# Mutating a minibinder against a Hel308-like helicase domain

The surface this binder covers is mostly helical: a patch of leucine, methionine and phenylalanine side chains, bordered by polar and charged groups. It belongs to an ATP-dependent DNA helicase Hel308-like domain-containing protein from Methanosarcinales.

Target sequence: MSEVKTAVLLLEWISESKEDNITSRFNIGPGDIRAQADTAQWLMHSTARIFAYLGSEQAGFAQELVERISYGAAKELLPIIKIKGIGRVRARKLYNAGYKDIEAIRMAEFKALADIIGPKIAANTLRQLGIDIDEKSSDFTENIKAQQNLEDF

Starting minibinder, 63 residues: MARKSPEELLREVEEDYRDLFPGYGRRSFVILAAIFRSENEPAFREYLRVVREAARERRARRR

Structure prediction before any mutation:
Amino acid sequence: MSEVKTAVLLLEWISESKEDNITSRFNIGPGDIRAQADTAQWLMHSTARIFAYLGSEQAGFAQELVERISYGAAKELLPIIKIKGIGRVRARKLYNAGYKDIEAIRMAEFKALADIIGPKIAANTLRQLGIDIDEKSSDFTENIKAQQNLEDF
Amino acid sequence: MARKSPEELLREVEEDYRDLFPGYGRRSFVILAAIFRSENEPAFREYLRVVREAARERRARRR
Repeated sequence: MSEVKTAVLLLEWISESKEDNITSRFNIGPGDIRAQADTAQWLMHSTARIFAYLGSEQAGFAQELVERISYGAAKELLPIIKIKGIGRVRARKLYNAGYKDIEAIRMAEFKALADIIGPKIAANTLRQLGIDIDEKSSDFTENIKAQQNLEDF
Repeated sequence: MARKSPEELLREVEEDYRDLFPGYGRRSFVILAAIFRSENEPAFREYLRVVREAARERRARRR
């Protein structure tokens, strides 16, 4: 694949084009997108370090591109896309629903998040942010057992 | 005022890029340059300037 096609592929990637659109347009697999992104990310990271060494005003922008290439996302998703299990699609859904940063997600009701990204991913997300969610062993289940024991008398 | 095209600027600093990133060829340089140019033209020009200056400083340190 030519240099120009690779650059266009990566620009679509960081502009949040759907993965299926990229794979179809460039006649490649999802693993090929990752391979191109990994290489570009490493090169951009090296460039960002050189910019920082030289005191360039563009060092921050280069570092932003490193992250955008890594995740395949626009700048505005970067605060929330770093959560493990939150990919570019889920991050966009959360952002569009008003959850634009970590604090907004931490303060969200579990059910509201679960409706957007599913209960397992919502629970894992909140645990990463310091919220103890136990969807497998709830107080509800233990309360039912305790209540049934009392009622047996 | 006549300005050099992005392609002319790219050609002028391509050798300096290879000095900074041995083993990374013209392909890698063109990919990064195209991304910078598309995202921010001033950042593209800064990228080319910084590549040239960093290569010059690296060569001076080895002497």

The binder meets the target mainly through its second and third helices. Every structure and outcome here comes from computation, and nothing is measured. Each design mutates the best binder so far, the incumbent, and is compared with it. Target residues are labelled as such, and all others are the binder's.

## Design 1: aspartate in place of Glu39

Glu39, on helix 2, lies against target Leu11, Ile14 and Phe61 and forms a salt bridge with target Arg68. Compared with the incumbent, the binder carrying aspartate shows a predicted loss of affinity, so it is dropped. No reliable pose emerges. Perhaps the shorter side chain holds its charge too close to nonpolar surface.

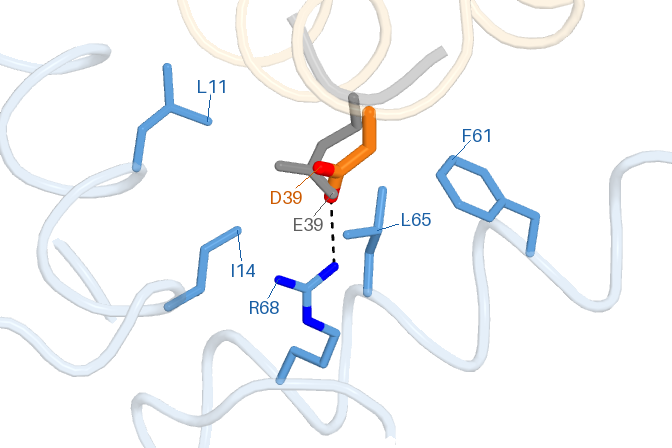
Aspartate (orange) in place of Glu39 (gray), with target Leu11, Ile14, Phe61 and Arg68 (blue). Dashes in these pictures mark polar contacts in a single prediction; the text follows the consensus of the predictions, so the two can differ.

## Design 2: methionine in place of Leu32, phenylalanine in place of Tyr47

Leu32 on helix 2 touches target Leu43 and Met44, while Tyr47 on helix 3 meets target Thr47 and Phe51. The calculations indicate that these mutations favor complex formation, and both carry forward. The old contacts survive, and Met32 also reaches target Ala40. A flexible methionine and a ring without its hydroxyl may suit this greasy patch, though their contributions cannot be separated.

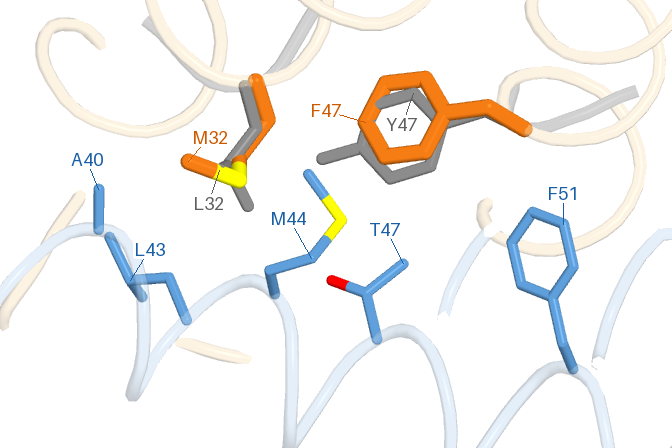
Methionine and phenylalanine replacing Leu32 and Tyr47, with target Ala40, Leu43, Met44, Thr47 and Phe51.

## Design 3: tryptophan in place of Phe36, isoleucine in place of Val50, phenylalanine in place of Glu57

Phe36 on helix 2 nestles among target Met44, Thr47, Phe51, Phe61, Ala62 and Leu65. On helix 3, Val50 contacts target Ile50, Phe51 and Leu54, and Glu57 grazes target Tyr53 and Leu54. Introduce all three mutations and you get a large decline in predicted binding, so the incumbent stays. The binder cannot be placed with confidence. Tryptophan may overfill the pocket, but the other changes could contribute.

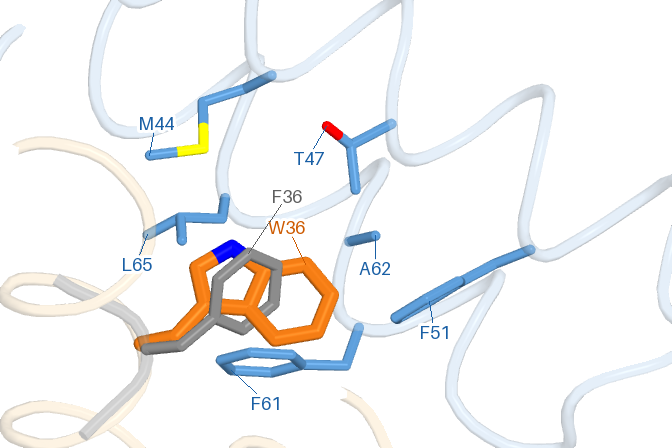
Tryptophan replacing Phe36, among target Met44, Thr47, Phe51, Phe61 and Leu65.

## Design 4: asparagine in place of Tyr17, threonine in place of Met32, proline in place of Glu46

Tyr17 on helix 1 brushes target Leu43, and Met32 covers target Ala40, Leu43 and Met44. Glu46 on helix 3 touches target Phe51 and Gln58 and hydrogen-bonds to target Ser56. Taken together, the mutations appear to strongly disfavor modelled binding and are discarded. The pose is uncertain. Proline could disrupt helix 3, and threonine offers less nonpolar surface than methionine.

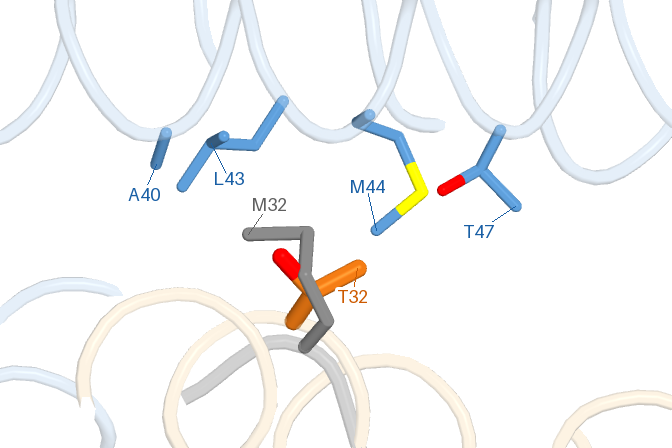
Threonine replacing Met32, with target Ala40, Leu43 and Met44.

## Design 5: tyrosine in place of Phe36, glutamine in place of Glu46

Phe36 occupies the nonpolar pocket, and Glu46 hydrogen-bonds to target Ser56. Against the incumbent, this design shows a large predicted loss of affinity and is rejected. There is no dependable structure to inspect. Burying tyrosine's hydroxyl without a partner would be costly, although glutamine may share the blame.

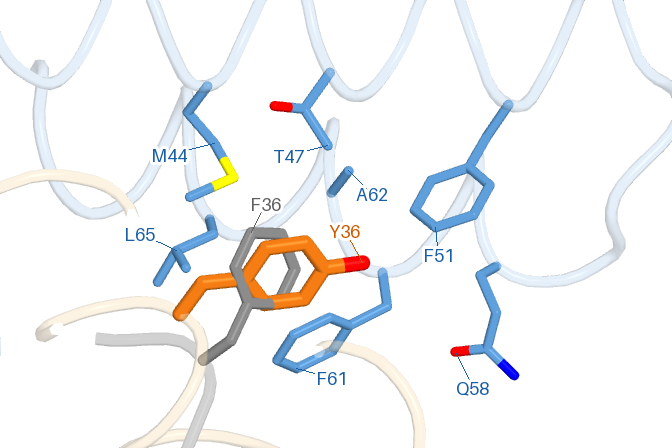
Tyrosine replacing Phe36, among target Met44, Phe51, Phe61 and Leu65.

## Design 6: glutamate in place of Pro42

Pro42, near the start of helix 3, only skims target Gln58. The calculations indicate that glutamate here favors complex formation, so it is kept. Glu42 makes the same glancing contact, and Ala43 loses its contact with target Gln58. The contacts do not explain the gain.

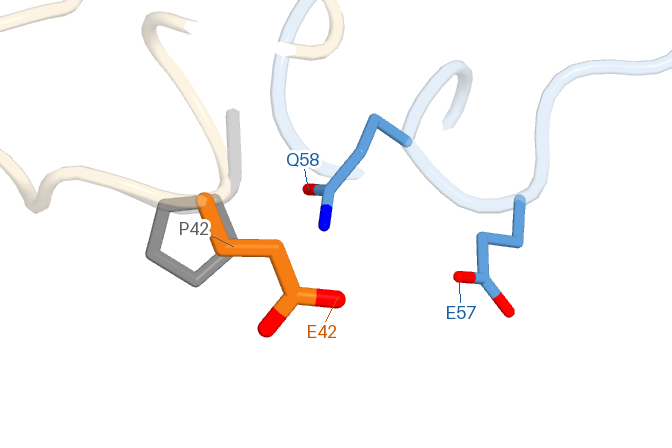
Glutamate replacing Pro42, near target Glu57 and Gln58.

## Design 7: alanine in place of Val50

Val50 rests against target Ile50, Phe51 and Leu54. Put alanine there and you get a decline in predicted binding, so the incumbent stands. Ala50 reaches only target Phe51, and Met32 loses target Ala40. Reduced nonpolar packing may be the cost, at least in this sequence background.

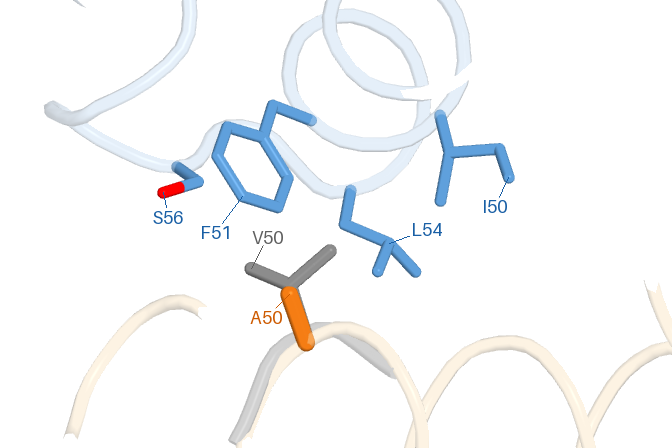
Alanine replacing Val50, with target Ile50, Phe51 and Leu54.

## Design 8: aspartate in place of Arg27, lysine in place of Glu46, arginine in place of Glu57

Arg27 on helix 2 lies along target Glu3 and hydrogen-bonds to target Thr6 and the backbone of target Met1. Glu46 and Glu57 hydrogen-bond to target Ser56 and Tyr53, respectively. As a set, these charge reversals appear to strongly disfavor computed binding, and none is kept.

All those hydrogen bonds vanish, and Asp27 brings negative charge close to target Glu3. Lys46 gains a salt bridge to the target's Glu57 and Arg57 meets target Leu54, apparently too little to compensate.

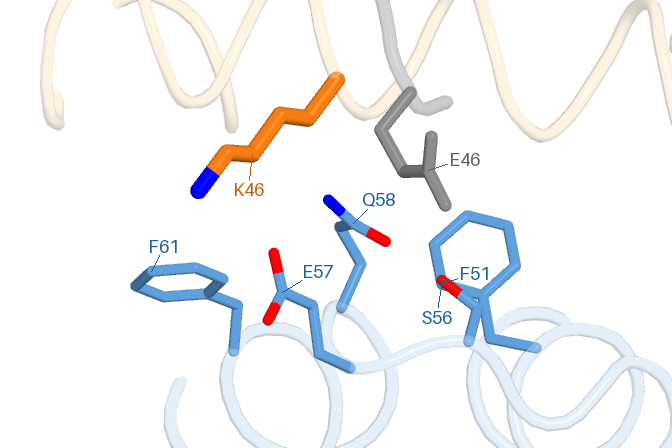
Lysine replacing Glu46, with target Ser56, Glu57 and Gln58.

## Design 9: histidine in place of Tyr24, alanine in place of Ser38, leucine in place of Glu39

Loop residue Tyr24 contacts target Trp42 and Leu43, and Ser38 on helix 2 touches target Leu11. Glu39 meets target Phe61 and pairs with target Arg68. Relative to the incumbent, this binder shows essentially no change in predicted affinity and is not adopted. His24 and Ala38 keep the same partners, while Leu39 lies against target Leu11, Phe61 and Leu65. Nonpolar contact may offset the lost salt bridge.

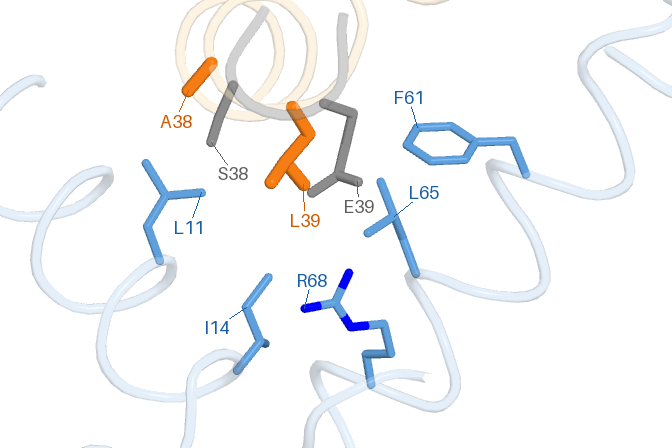
Leucine and alanine replacing Glu39 and Ser38, with target Leu11, Phe61, Leu65 and Arg68.

## Design 10: leucine in place of Arg27, alanine in place of Phe47

Arg27 hydrogen-bonds to target Met1 and Thr6, and Phe47 covers target Thr47 and Phe51. The calculations indicate that the pair strongly disfavors complex formation, so it is dropped. No trustworthy pose results. Leucine's side chain cannot hydrogen-bond and alanine probably leaves a cavity, so either could be responsible.

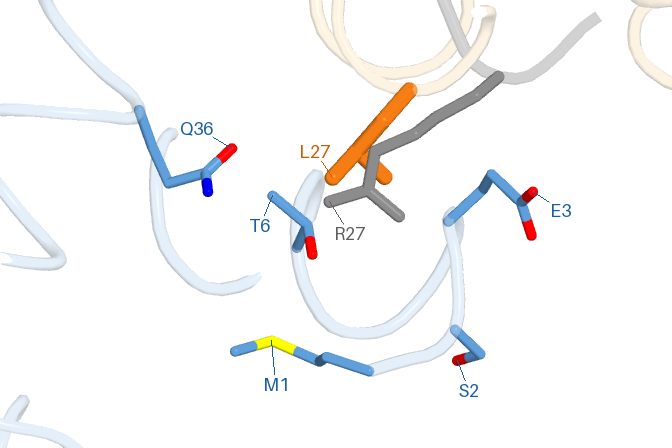
Leucine replacing Arg27, near target Met1, Glu3 and Thr6.

## Design 11: methionine in place of Arg27, leucine in place of Val50

Arg27 holds the target's N-terminal end, while Val50 touches target Ile50, Phe51 and Leu54. Make both mutations and predicted binding falls steeply, leaving the incumbent in place. Met27 still touches target Glu3 but makes no hydrogen bonds, and Leu50 trades target Ile50 for target Ser56. The missing hydrogen bonds are a plausible cause, though leucine may also fit poorly.

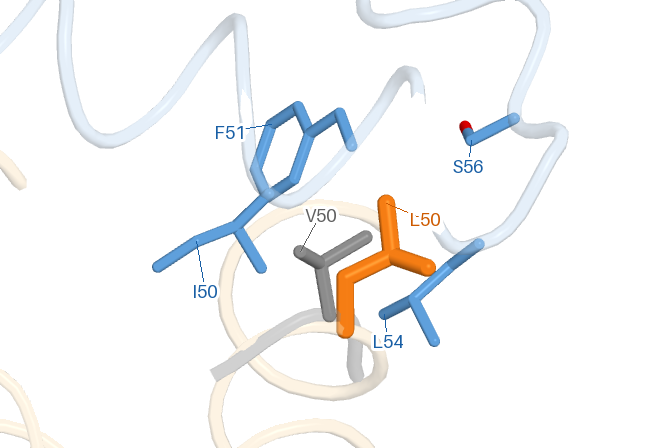
Leucine replacing Val50, with target Ile50, Phe51, Leu54 and Ser56.

## Design 12: phenylalanine in place of Tyr17, histidine in place of Tyr24, arginine in place of Glu57

Tyr17 grazes target Leu43, Tyr24 contacts target Trp42 and Leu43, and Glu57 hydrogen-bonds to target Tyr53. Taken together, the mutations appear to favor modelled binding, and all carry forward. Phe17 and His24 keep their predecessors' contacts, while Arg57 gives up the hydrogen bond to lie against target Leu54. Nothing here clearly accounts for the gain.

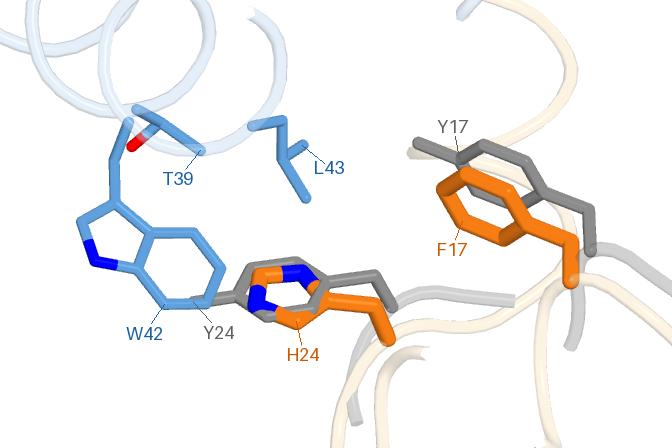
Histidine and phenylalanine replacing Tyr24 and Tyr17, near target Thr39, Trp42 and Leu43.

## Design 13: glutamine in place of Phe21, valine in place of Met32

Phe21, in the loop after helix 1, spans target Trp42, Leu43, Ser46 and Ile50. Met32 touches target Leu43 and Met44. Compared with the incumbent, this design shows a large predicted loss of affinity and is discarded. Gln21 retains only target Ile50, whereas Val32 keeps its partners and adds target Thr47. That points toward the lost aromatic ring, although valine is also a poorer helix former.

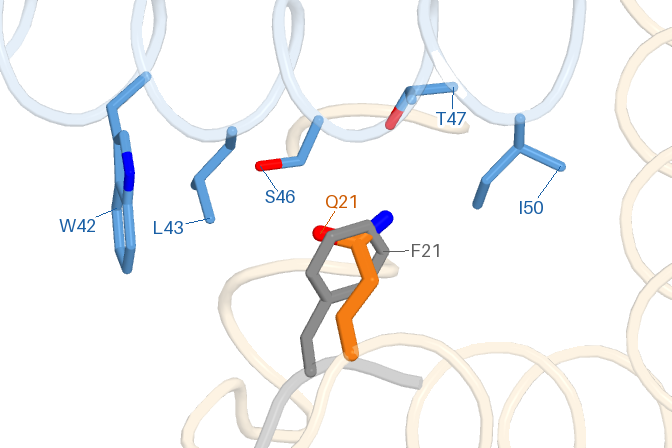
Glutamine replacing Phe21, with target Trp42, Leu43, Ser46 and Ile50.

## Design 14: leucine in place of Phe36, arginine in place of Glu39, glutamine in place of Glu46

Phe36 fills its pocket, Glu39 pairs with target Arg68, and Glu46 hydrogen-bonds to target Ser56. By calculation, these mutations strongly disfavor complex formation, so the incumbent stays. Leu36 touches only target Met44. Both polar links disappear, though Arg39 finds a hydrogen bond to target Ser15. An underfilled pocket is probably part of the cost.

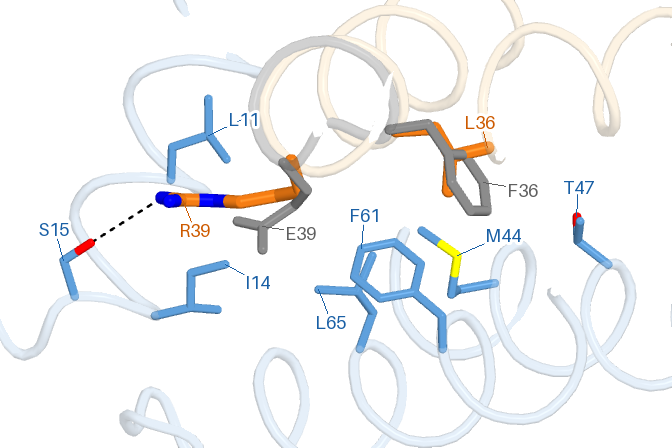
Arginine and leucine replacing Glu39 and Phe36, with target Leu11, Ser15, Met44 and Phe61.

## Design 15: glutamine in place of Arg57

Arg57 leans on target Leu54. Swap in glutamine and you get no real shift in predicted binding, so arginine remains. Gln57 merely brushes target Tyr53 and Leu54, suggesting that close packing at this edge matters little.

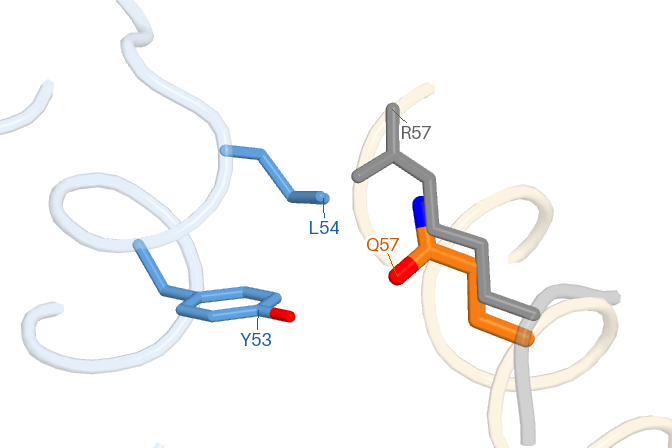
Glutamine replacing Arg57, near target Tyr53 and Leu54.

## Design 16: phenylalanine in place of Ser38, threonine in place of Glu46, serine in place of Phe47

Ser38 touches target Leu11, Glu46 meets target Phe51, Ser56 and Gln58, and Phe47 covers target Thr47 and Phe51. In combination, the mutations appear to strongly disfavor computed binding and are dropped. The binder's placement is unreliable. Losing the ring at 47 may hollow out the interface, and added bulk at 38 could crowd it.

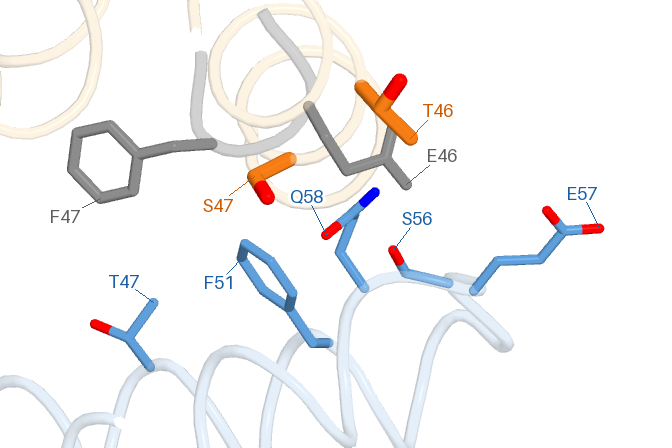
Threonine and serine replacing Glu46 and Phe47, overlaid on the incumbent's pose near target Thr47, Phe51 and Ser56.

## Design 17: glutamine in place of Phe47, proline in place of Glu53, glutamine in place of Arg61

Along helix 3, Phe47 contacts target Thr47 and Phe51, Glu53 meets target Leu54, and Arg61 skims target Tyr53. Next to the incumbent, this binder shows a large predicted loss of affinity and is rejected. No convincing complex is modelled. A mid-helix proline and a polar amide replacing the ring are both reasonable suspects.

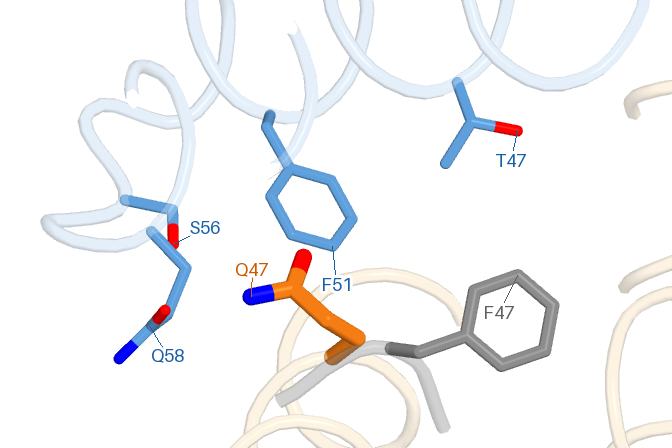
Glutamine replacing Phe47, overlaid on the incumbent's pose near target Thr47 and Phe51.

## Design 18: alanine in place of Ser38, alanine in place of Val50, glutamine in place of Arg63

Ser38 touches target Leu11, Val50 contacts target Ile50, Phe51 and Leu54, and the terminal Arg63 has no lasting target partner. The calculations indicate that these mutations favor complex formation, and all are kept.

Ala38 still meets target Leu11, which Glu39 now touches too, while Ala50 reaches only target Phe51. Since Ala50 alone fares worse in design 7, its companions or the changed background presumably matter. Alanine may stabilize the helices, but the contacts give no clear explanation.

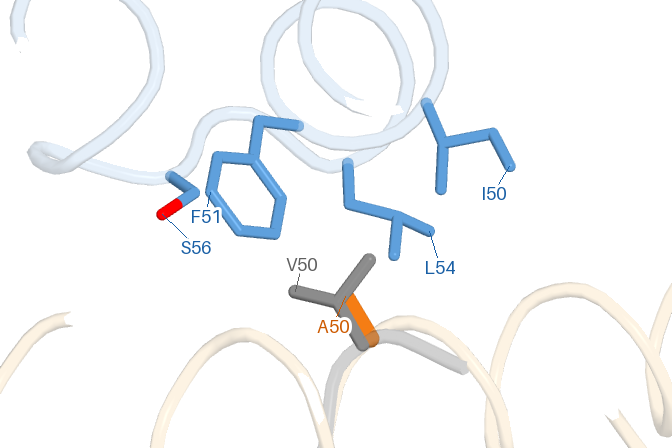
Alanine replacing Val50, with target Ile50, Phe51 and Leu54.

## Design 19: serine in place of Ala2, leucine in place of Glu39

Ala2, in the N-terminal tail, makes no consistent target contact. Glu39 touches target Leu11, Ile14 and Phe61 and pairs with target Arg68. Taken together, the mutations appear neutral for predicted binding, so the incumbent stands. Leu39 contacts target Leu11, Phe61 and Leu65, again suggesting that packing can substitute for the salt bridge.

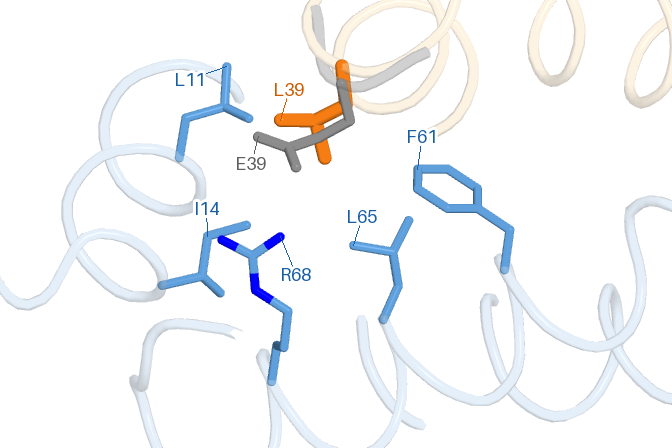
Leucine replacing Glu39, with target Leu11, Phe61, Leu65 and Arg68.

## The resulting binder and what this target wants

Design 18 is the best overall, with far better predicted binding than the start and a confidently modelled interface. It combines the mutations of designs 2, 6, 12 and 18.

Final sequence: MARKSPEELLREVEEDFRDLFPGHGRRSFVIMAAIFRAENEEAFREFLRAVREAARRRRARRQ

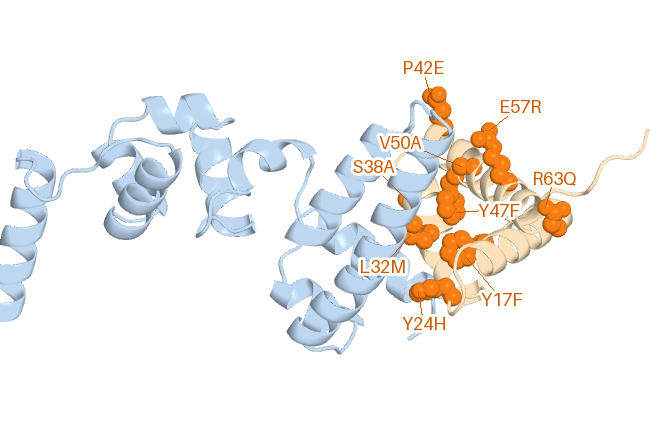
The final complex, with the target pale blue, the binder pale orange and side chains that differ from the start as orange spheres.

The predictions favor a closely fitted nonpolar center: Phe36 in the pocket lined by target Met44, Thr47, Phe51, Phe61 and Leu65, flanked by Met32 and Phe47, with Phe21 across target Trp42 and Leu43. At the rim, they favor hydrogen bonds from Arg27 to target Met1 and Thr6, and between Glu46 and target Ser56. Every design that replaces one of these residues fares far worse, though always alongside other mutations.

Other positions look more forgiving. Position 39 accepts glutamate or leucine, 57 accepts arginine or glutamine, and glutamate is preferred to proline at 42. Alanine at 50 depends on context.

Going by the predictions, avoid resizing Phe36 or adding a hydroxyl to it, swapping the rings at 21 and 47 for small or polar groups, removing Arg27, shortening Glu39 to aspartate, and putting proline inside helix 3.